Our target was a manganese transport regulator from a Clostridia bacterium. The site was a largely helical, hydrophobic patch, edged by a loop and a few polar residues.

The target's sequence: MSKALTPSTQDYLEVILQLSENNHSTRITDIANALNITKASATQAIDTLINEKMVLKEKYGPVSLTKKGELAALKVKKMHKIIREFLVTVLQVDADIANKDACLIEHVISPQTIAGMIAFLEKGNYQISSDLDLKKAAELLKSDL

We began with this 78-residue minibinder: MSAEELDRANTRYLRRIGEDKLRELERVRTPEEIIRLRRRFLADDRGIPFDFSREQKAIFKETFTALFNKVQELAARQ

Co-folded model of the target and the binder:
């Protein structure tokens, strides 16, 4: 059985967002390297994201997120942080393990469950990481998902 | 065994285990019980790859959602 390295649409958007935050132009090869996949696979995925209006790519230019793509990437990043916080503070999961578990849960969790999780964290007086603003997270996740 | 046959076998196994987890969760009465059993509902550091099939992801979603619902239920009763 071969392992398929087939990153989700969300993984691509998050990687593009992360790479753009480093003030470097993002190329298909940079994306492929970050996700440990072939350039051909990354090209095919980027073409799909362009068709979905999540990504822009100028001929001979860098790959960038549209406003829609940036919003989607930010939502996934915020969901990851909320899930991680719940695992650490409520379920008492070790931080490194919680980070890995959050990566899996973020791809399957429903918007309703995330909203409940935010409310649970707000009500429960937990020590929330300073880089996570639950009110701002709730506002972001309510917009168009 | 073909990749397709292996995937179906893994899915049947995960579904059976998932049903057992849901039944076990129904018997939980205290938050301390949640803390003791939490690892059975989560991926661990051995790394479940991102290549879960659609059905395997659905099974994981169902059991994790049930875990969260139980946590909410117990918190509301305190």
């Amino acid at each position: 059985m071969s392992k398929a390295l087939t990153p989700s649409t969300q993984d691509y958007l998050e990687v593009i967002l992360q790479l753009s935050e480093n003030n470097h132009s993002t190329r298909i090869t940079d994306i492929a390297n970050a996700l440990n996949i072939t350039k051909a696979s990354a090209t095919q995925a980027i073409d799909t994201l362009i068709n979905e209006k999540m990504v822009l790519k100028e001929k001979y230019g860098p790959v960038s997120l549209t406003k829609k793509g940036e919003l989607a990437a930010l939502k996934v990043k915020k969901m990851h942080k909320i899930i991680r916080e719940f695992l650490v503070t409520v379920l008492q999961v070790d931080a490194d393990i919680a980070n890995k578990d959050a990566c899996l849960i973020e791809h399957v969790i429903s918007p309703q469950t995330i909203a409940g999780m935010i409310a649970f964290l707000e009500k429960g007086n937990y020590q929330i990481s300073s880089d996570l603003d639950l009110k701002k997270a709730a506002e972001l996740l309510k917009s168009d998902l | 065994m073909s990749a397709e046959e292996l995937d179906r076998a893994n899915t049947r196994y995960l579904r059976r285990i998932g049903e057992d987890k849901l039944r076990e969760l129904e018997r939980v009465r205290t938050p301390e019980e949640i803390i003791r059993l939490r690892r059975r509902f989560l991926a661990d550091d051995r790394g479940i790859p991102f290549d879960f099939s659609r059905e395997q992801k659905a099974i994981f979603k169902e059991t994790f959602t049930a875990l969260f619902n139980k946590v909410q239920e117990l918190a509301a009763r305190q």

Every structure and binding outcome here came from computer prediction, with nothing measured.

At the start, the binder's second helix set I35 and R38 against target L91 and Q92. Its third helix laid F60, F64 and F68 across target residues including I105, M117 and F86. Between those helices, a loop put F50 on target L104. All swaps were in the binder, each made on the best design so far, which we'll call the baseline.

In round one, the binder with R29E and A75Q was predicted to underperform the baseline badly. R29, in a loop, had no lasting hold on the target, while A75, in the third helix, had rested on target F120. The variant could not be placed reliably, so its contacts offered no explanation.

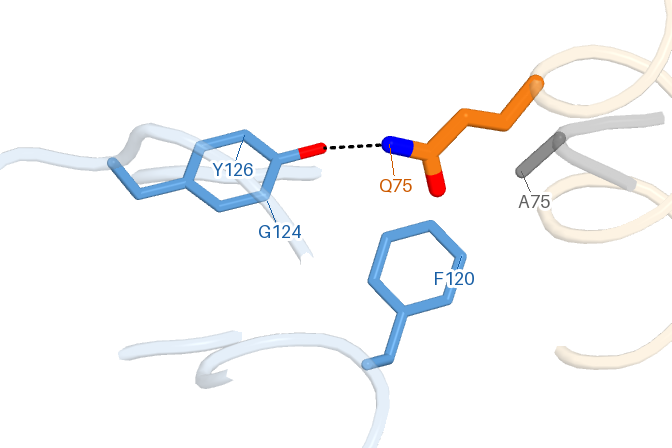
A75Q near target F120, G124 and Y126, with the old side chain gray, the new one orange and target residues blue. Each close-up shows one of several predicted models, with close polar atoms joined by dashes; the text goes by what most predictions agree on, which may be fewer bonds.

Round two brought R38M and F50Q, and according to the prediction, this variant bound far worse than the baseline. R38 had hydrogen-bonded to the backbone of target L91 and Q92, which methionine's side chain cannot do. Glutamine also replaced the ring lying on target L104. No trustworthy complex emerged, and either change could have mattered.

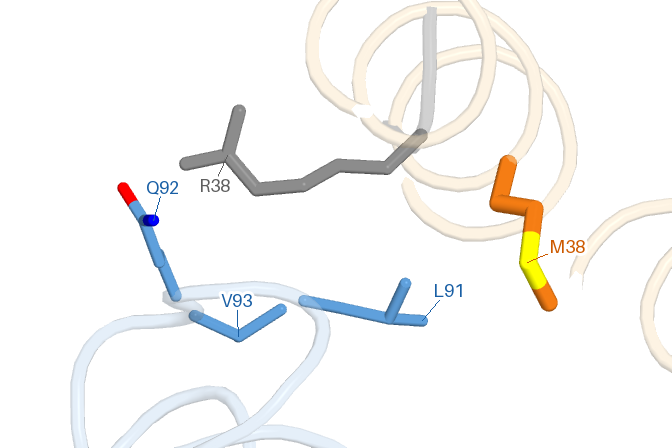
R38M near target L91, Q92 and V93, with the variant laid onto the earlier pose.

Round three tried I35L and L67I; predicted affinity fell far below the baseline. I35 had leaned on target L91 and Q92, and L67, in the third helix, had grazed L91. Both swaps merely moved a side-chain branch, yet the binder's placement became uncertain. Perhaps shape mattered here as well as hydrophobicity.

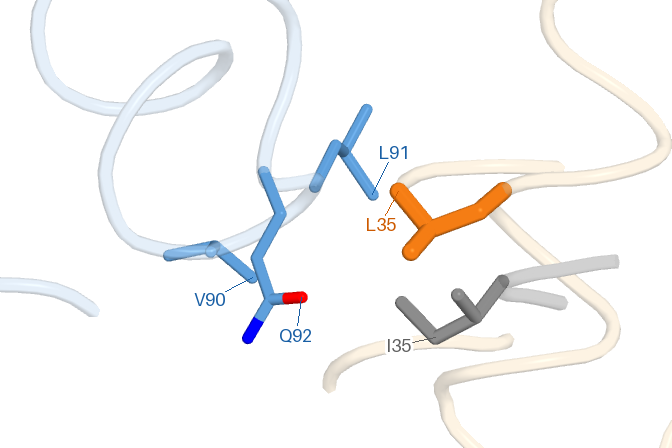
I35L beside target V90, L91 and Q92.

In round four, the binder with R38M, F52L and A75Q underperformed the baseline in the prediction. M38 gave up arginine's hydrogen bonds and nestled against target F86 and L91, while Q75 reached K123 as well as F120. Loop position 52 made no steady contact either way. The binder shifted, and its L42 lost target L87 and its A43 a backbone hydrogen bond to D101, losses that may have outweighed the gains.

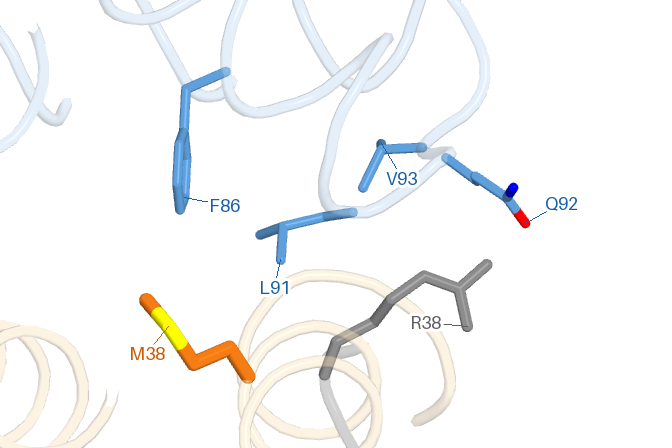
R38M among target F86, L91, Q92 and V93.

Round five combined R38L, D51G and K61R, and according to the prediction, binding was much worse than the baseline's. R38's hydrogen bonding went again. Loop residue D51 had only brushed target K3 and A4, and third-helix K61 had lain against V108. Glycine might have loosened the loop, but there was no dependable structure to check.

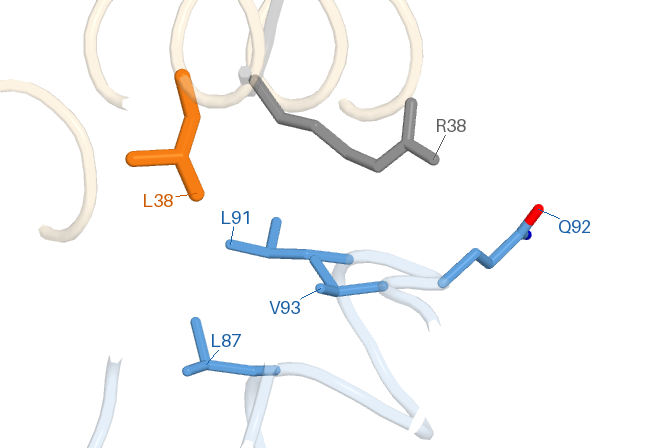
R38L near target L87, L91, Q92 and V93, with the variant overlaid on the earlier pose.

Round six tried A43R, F50W and V71L; predicted affinity rose above the baseline. R43, in the second helix, lost alanine's backbone hydrogen bond to target D101, W50 only skimmed L104, and binder F60 let go of V108. In the third helix, L71 kept valine's partners, target F86 and F120. A larger aliphatic side chain may have filled that aromatic corner better, but the contacts didn't explain the gain. All three swaps entered the new baseline.

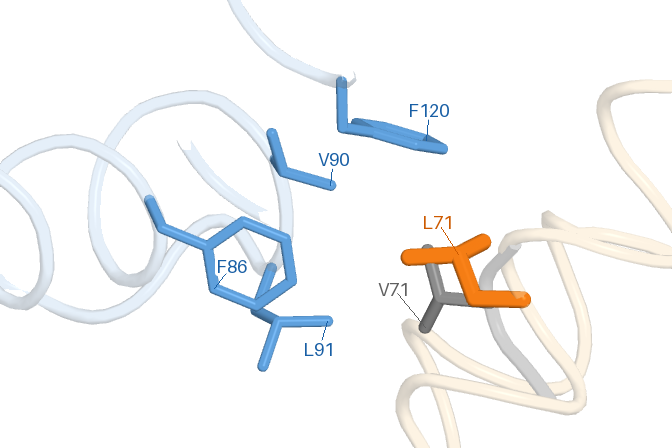
V71L among target F86, V90, L91 and F120.

In round seven, the binder with G47P, W50Q and A75Q was predicted to roughly match the baseline. In the loop, P47 newly met target K100, and Q50 exchanged a light touch on L104 for hydrogen bonds to the K100 and L104 backbone. Q75 hydrogen-bonded to the backbone of target F120 and reached K123, while binder L42 left L87. These added contacts brought no net gain, and the baseline stayed.

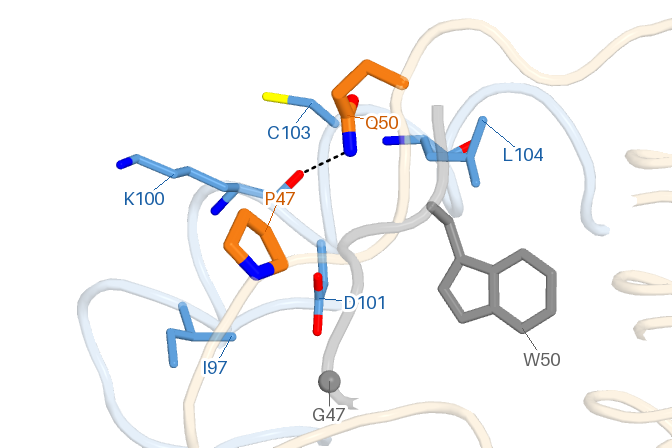
W50Q and G47P near target K100, D101 and L104, with the old binder laid onto the new pose.

Round eight brought R43W, F64Q and L67I, and according to the prediction, this variant bound far worse than the baseline. R43 had held no steady partner and L67 had just grazed target L91, but F64 had sat on I109 and M117. A polar amide plausibly suited that greasy surface poorly, though no reliable arrangement emerged to confirm it.

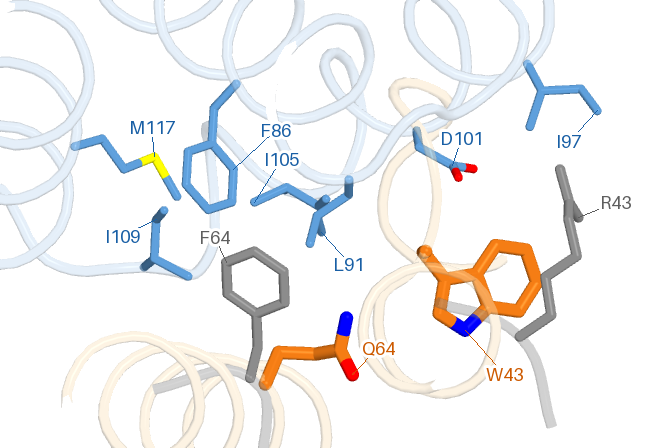
R43W and F64Q near target D101, I109 and M117, with the variant superimposed on the earlier pose.

Round nine tried R43N and A75S; predicted affinity dropped far below the baseline. Position 43 stayed without a steady partner, and serine sat on target F120 as alanine had. Binder F60 regained target V108, and L42 lost L87. Those small changes did not account for so large a drop.

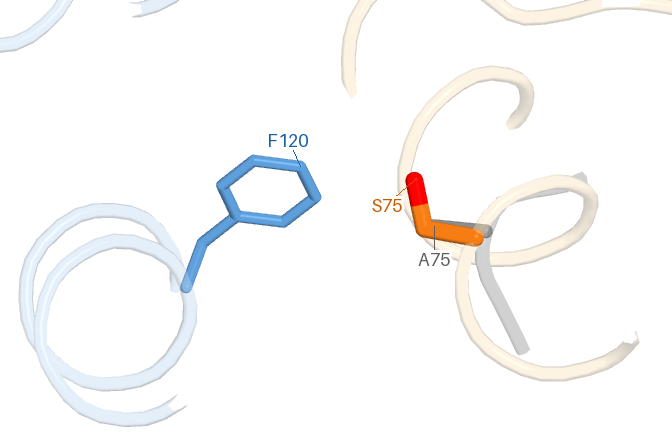
A75S next to target F120.

In round ten, the binder with F52Y and T65I was predicted to underperform the baseline by a wide margin. In this baseline, F52 lay against target L104 and V108, and tyrosine lost both contacts, perhaps because its hydroxyl fitted poorly there. Position 65, in the third helix, brushed target T113 before and after. Binder Q72 gained target F120, while L42 lost L87.

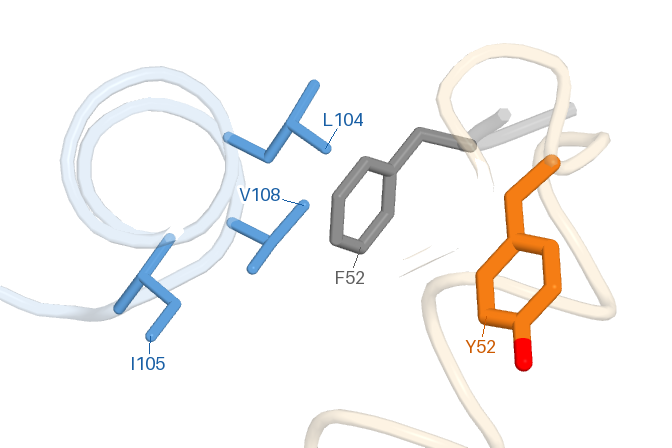
F52Y near target L104, I105 and V108.

Round eleven combined I34H, R38S and L71V, and according to the prediction, binding was far poorer than the baseline's. Second-helix I34 had just touched target L91. Serine was probably too short to replace R38 against L91 and Q92, and valine reduced the bulk facing F86 and F120. The complex was too uncertain to separate these effects.

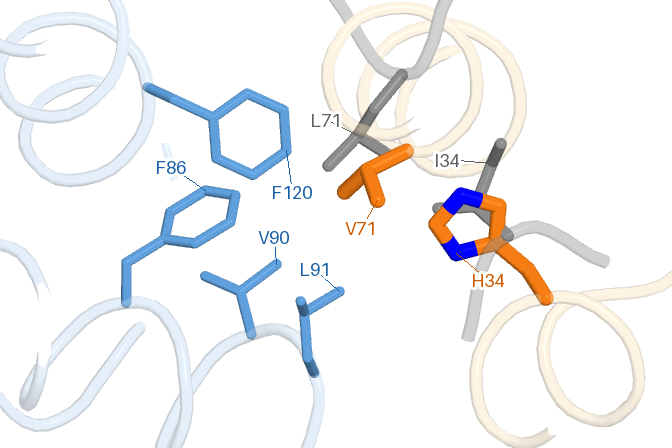
L71V and I34H near target F86, V90, L91 and F120.

Round twelve tried R38Y, R43E and F52L; predicted affinity about matched the baseline, which we kept. Y38 traded hydrogen bonds for packing against target F86 and L91. E43, like R43, had no steady partner, and L52 held L104 but lost V108. As the binder shifted, its R39 hydrogen-bonded to the L91 backbone and its R46 formed a salt bridge with target D101, possibly offsetting the losses.

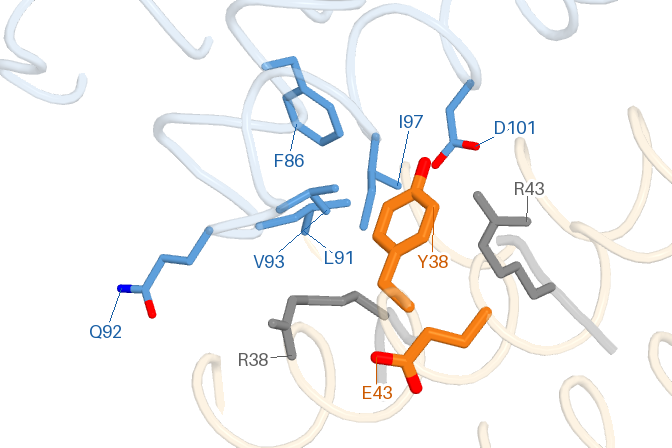
R38Y and R43E near target F86, L91, Q92 and D101.

In round thirteen, the binder with F64L, F68H and Q72M was predicted to fall far short of the baseline. F64 had covered target I109 and M117; F68 had spanned F86, G116, M117 and F120; and Q72 had skimmed G116 and F120. No convincing complex formed. Smaller leucine and more polar histidine may have left this hydrophobic patch poorly covered.

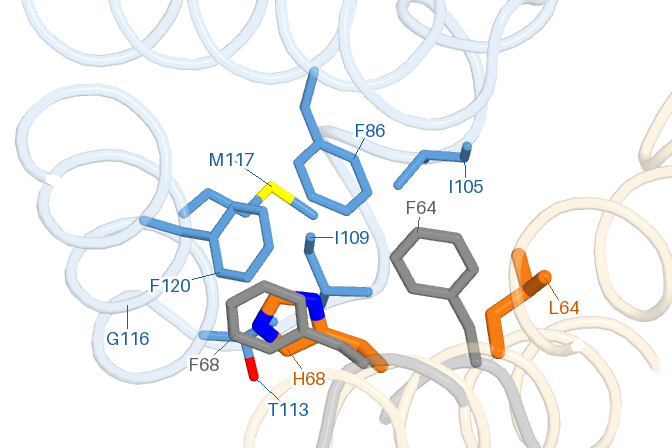
F68H and F64L near target F86, I109, M117 and F120, with the variant laid onto the earlier pose.

Round fourteen brought F52I, K57E and F64T, and according to the prediction, this variant bound much worse than the baseline. The rings on target L104 and V108 and on I109 and M117 both went, and the charge reversed at third-helix position 57, which had grazed V108. The binder's position was unresolved, as it had been whenever F64 was replaced, though always alongside other swaps.

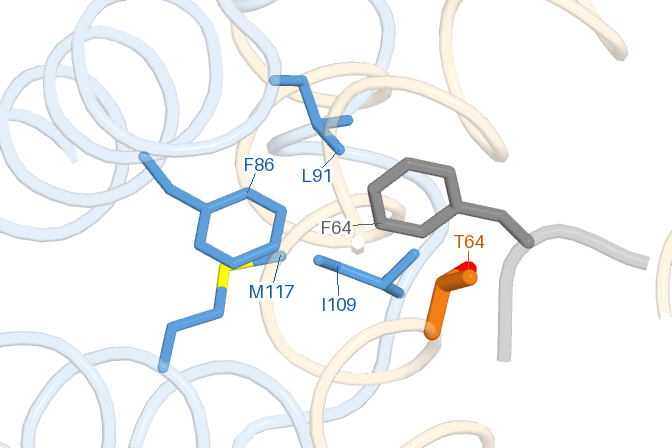
F64T near target F86, L91, I109 and M117, with the variant overlaid on the earlier pose.

Round fifteen tried R38N and F68S; predicted affinity sank far below the baseline. Asparagine lacked R38's reach toward target L91 and Q92, and serine offered almost none of the surface F68 had spread between F86 and F120. Lost packing was a likely cause, but the model gave no credible placement.

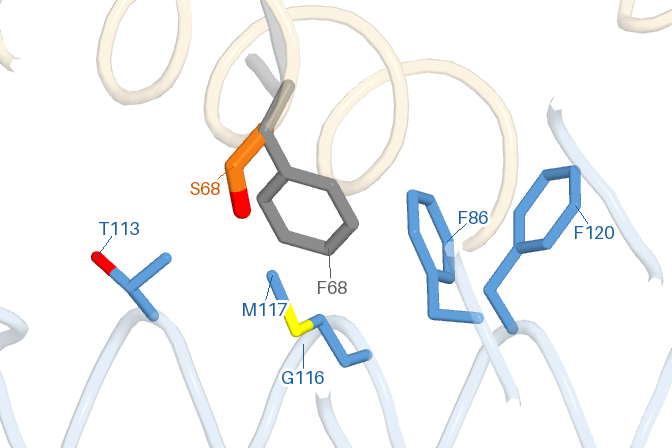
F68S facing target F86, T113, G116, M117 and F120.

In round sixteen, the binder with I35S and R38E was predicted to underperform the baseline severely. Both original residues had gripped the target around L91 and Q92. Serine removed hydrophobic bulk, and glutamate could not donate arginine's hydrogen bonds. That may have released the second helix, although no dependable structure showed it.

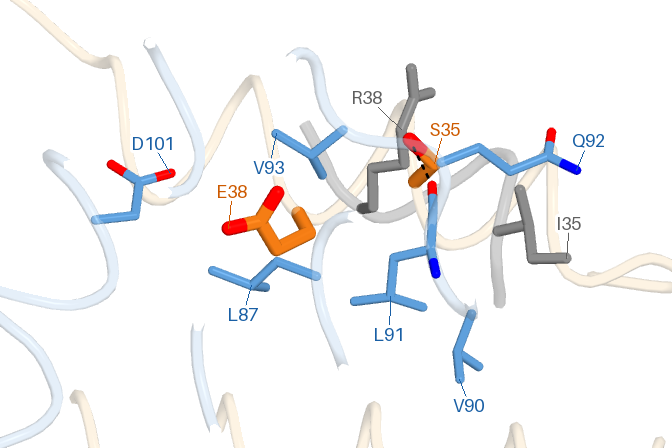
R38E and I35S near target V90, L91, Q92 and V93.

Round seventeen paired R43A with F52L, and according to the prediction, binding was far worse than the baseline's. R43 had lacked a steady contact, while F52 had rested on target L104 and V108. The variant's placement was unreliable. Since F52L had been tolerated alongside other swaps in round twelve, its effect may have depended on its neighbors, or R43 mattered more than its contacts suggested.

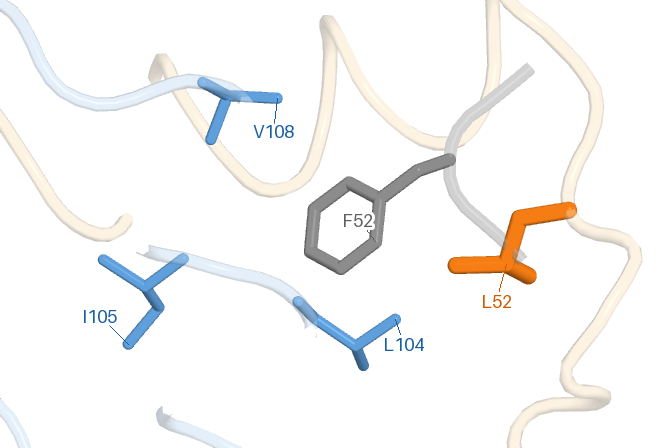
F52L beside target L104, I105 and V108.

Round eighteen tried R38M and A75Q; predicted affinity increased over the baseline, and both swaps were kept. M38 surrendered arginine's hydrogen bonds and settled against target F86 and L91, a natural setting for a flexible, nonpolar chain. The binder shifted, losing contacts with target Q92 and L87, but its R39 now hydrogen-bonded to the L91 backbone and its I35 reached V90. Q75 kept alanine's contact with target F120, added a hydrogen bond to its backbone, and reached K123. The same pair had lost ground in round four, with F52L and without the round-six swaps, so context apparently mattered.

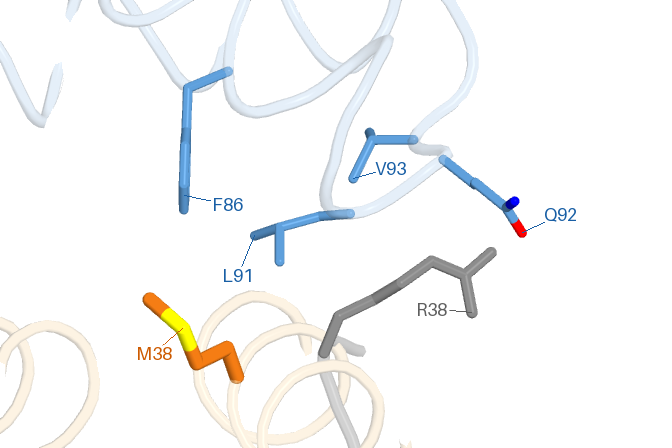
R38M alongside target F86, L91, Q92 and V93.

That gave us the best design overall, carrying R38M, A43R, F50W, V71L and A75Q. It was predicted to bind far better than the starting design, with a confidently modelled interface in which binder R43 now formed a salt bridge with target D101.

Its sequence: MSAEELDRANTRYLRRIGEDKLRELERVRTPEEIIRLMRRFLRDDRGIPWDFSREQKAIFKETFTALFNKLQELQARQ

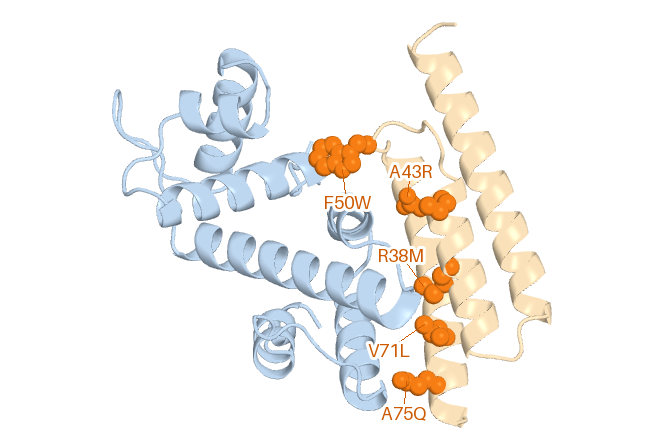
The whole final complex, with the target pale blue, the binder pale orange and side chains that differ from the start as orange spheres.

So what did this target want from a binder? The predictions favored a hydrophobic face on the third helix: phenylalanines at 60, 64 and 68 across target I105, V108, I109, M117 and F86, and leucine at 71 against F86 and F120. On the second helix, they favored isoleucine at 35 and methionine at 38 around target L91, with R39 bonding to its backbone. The loop fared best with W50 near target L104 and F52 retained. At the edges, R43 paired with target D101, while Q72 and Q75 hydrogen-bonded to the backbone of G116 and F120.

The predictions argued against smaller or polar replacements at binder positions 64 and 68, short polar or acidic residues at 38, and serine at 35. Because every round changed several residues, these preferences rested on combinations, and swaps such as R38M and A75Q were favored only in suitable company.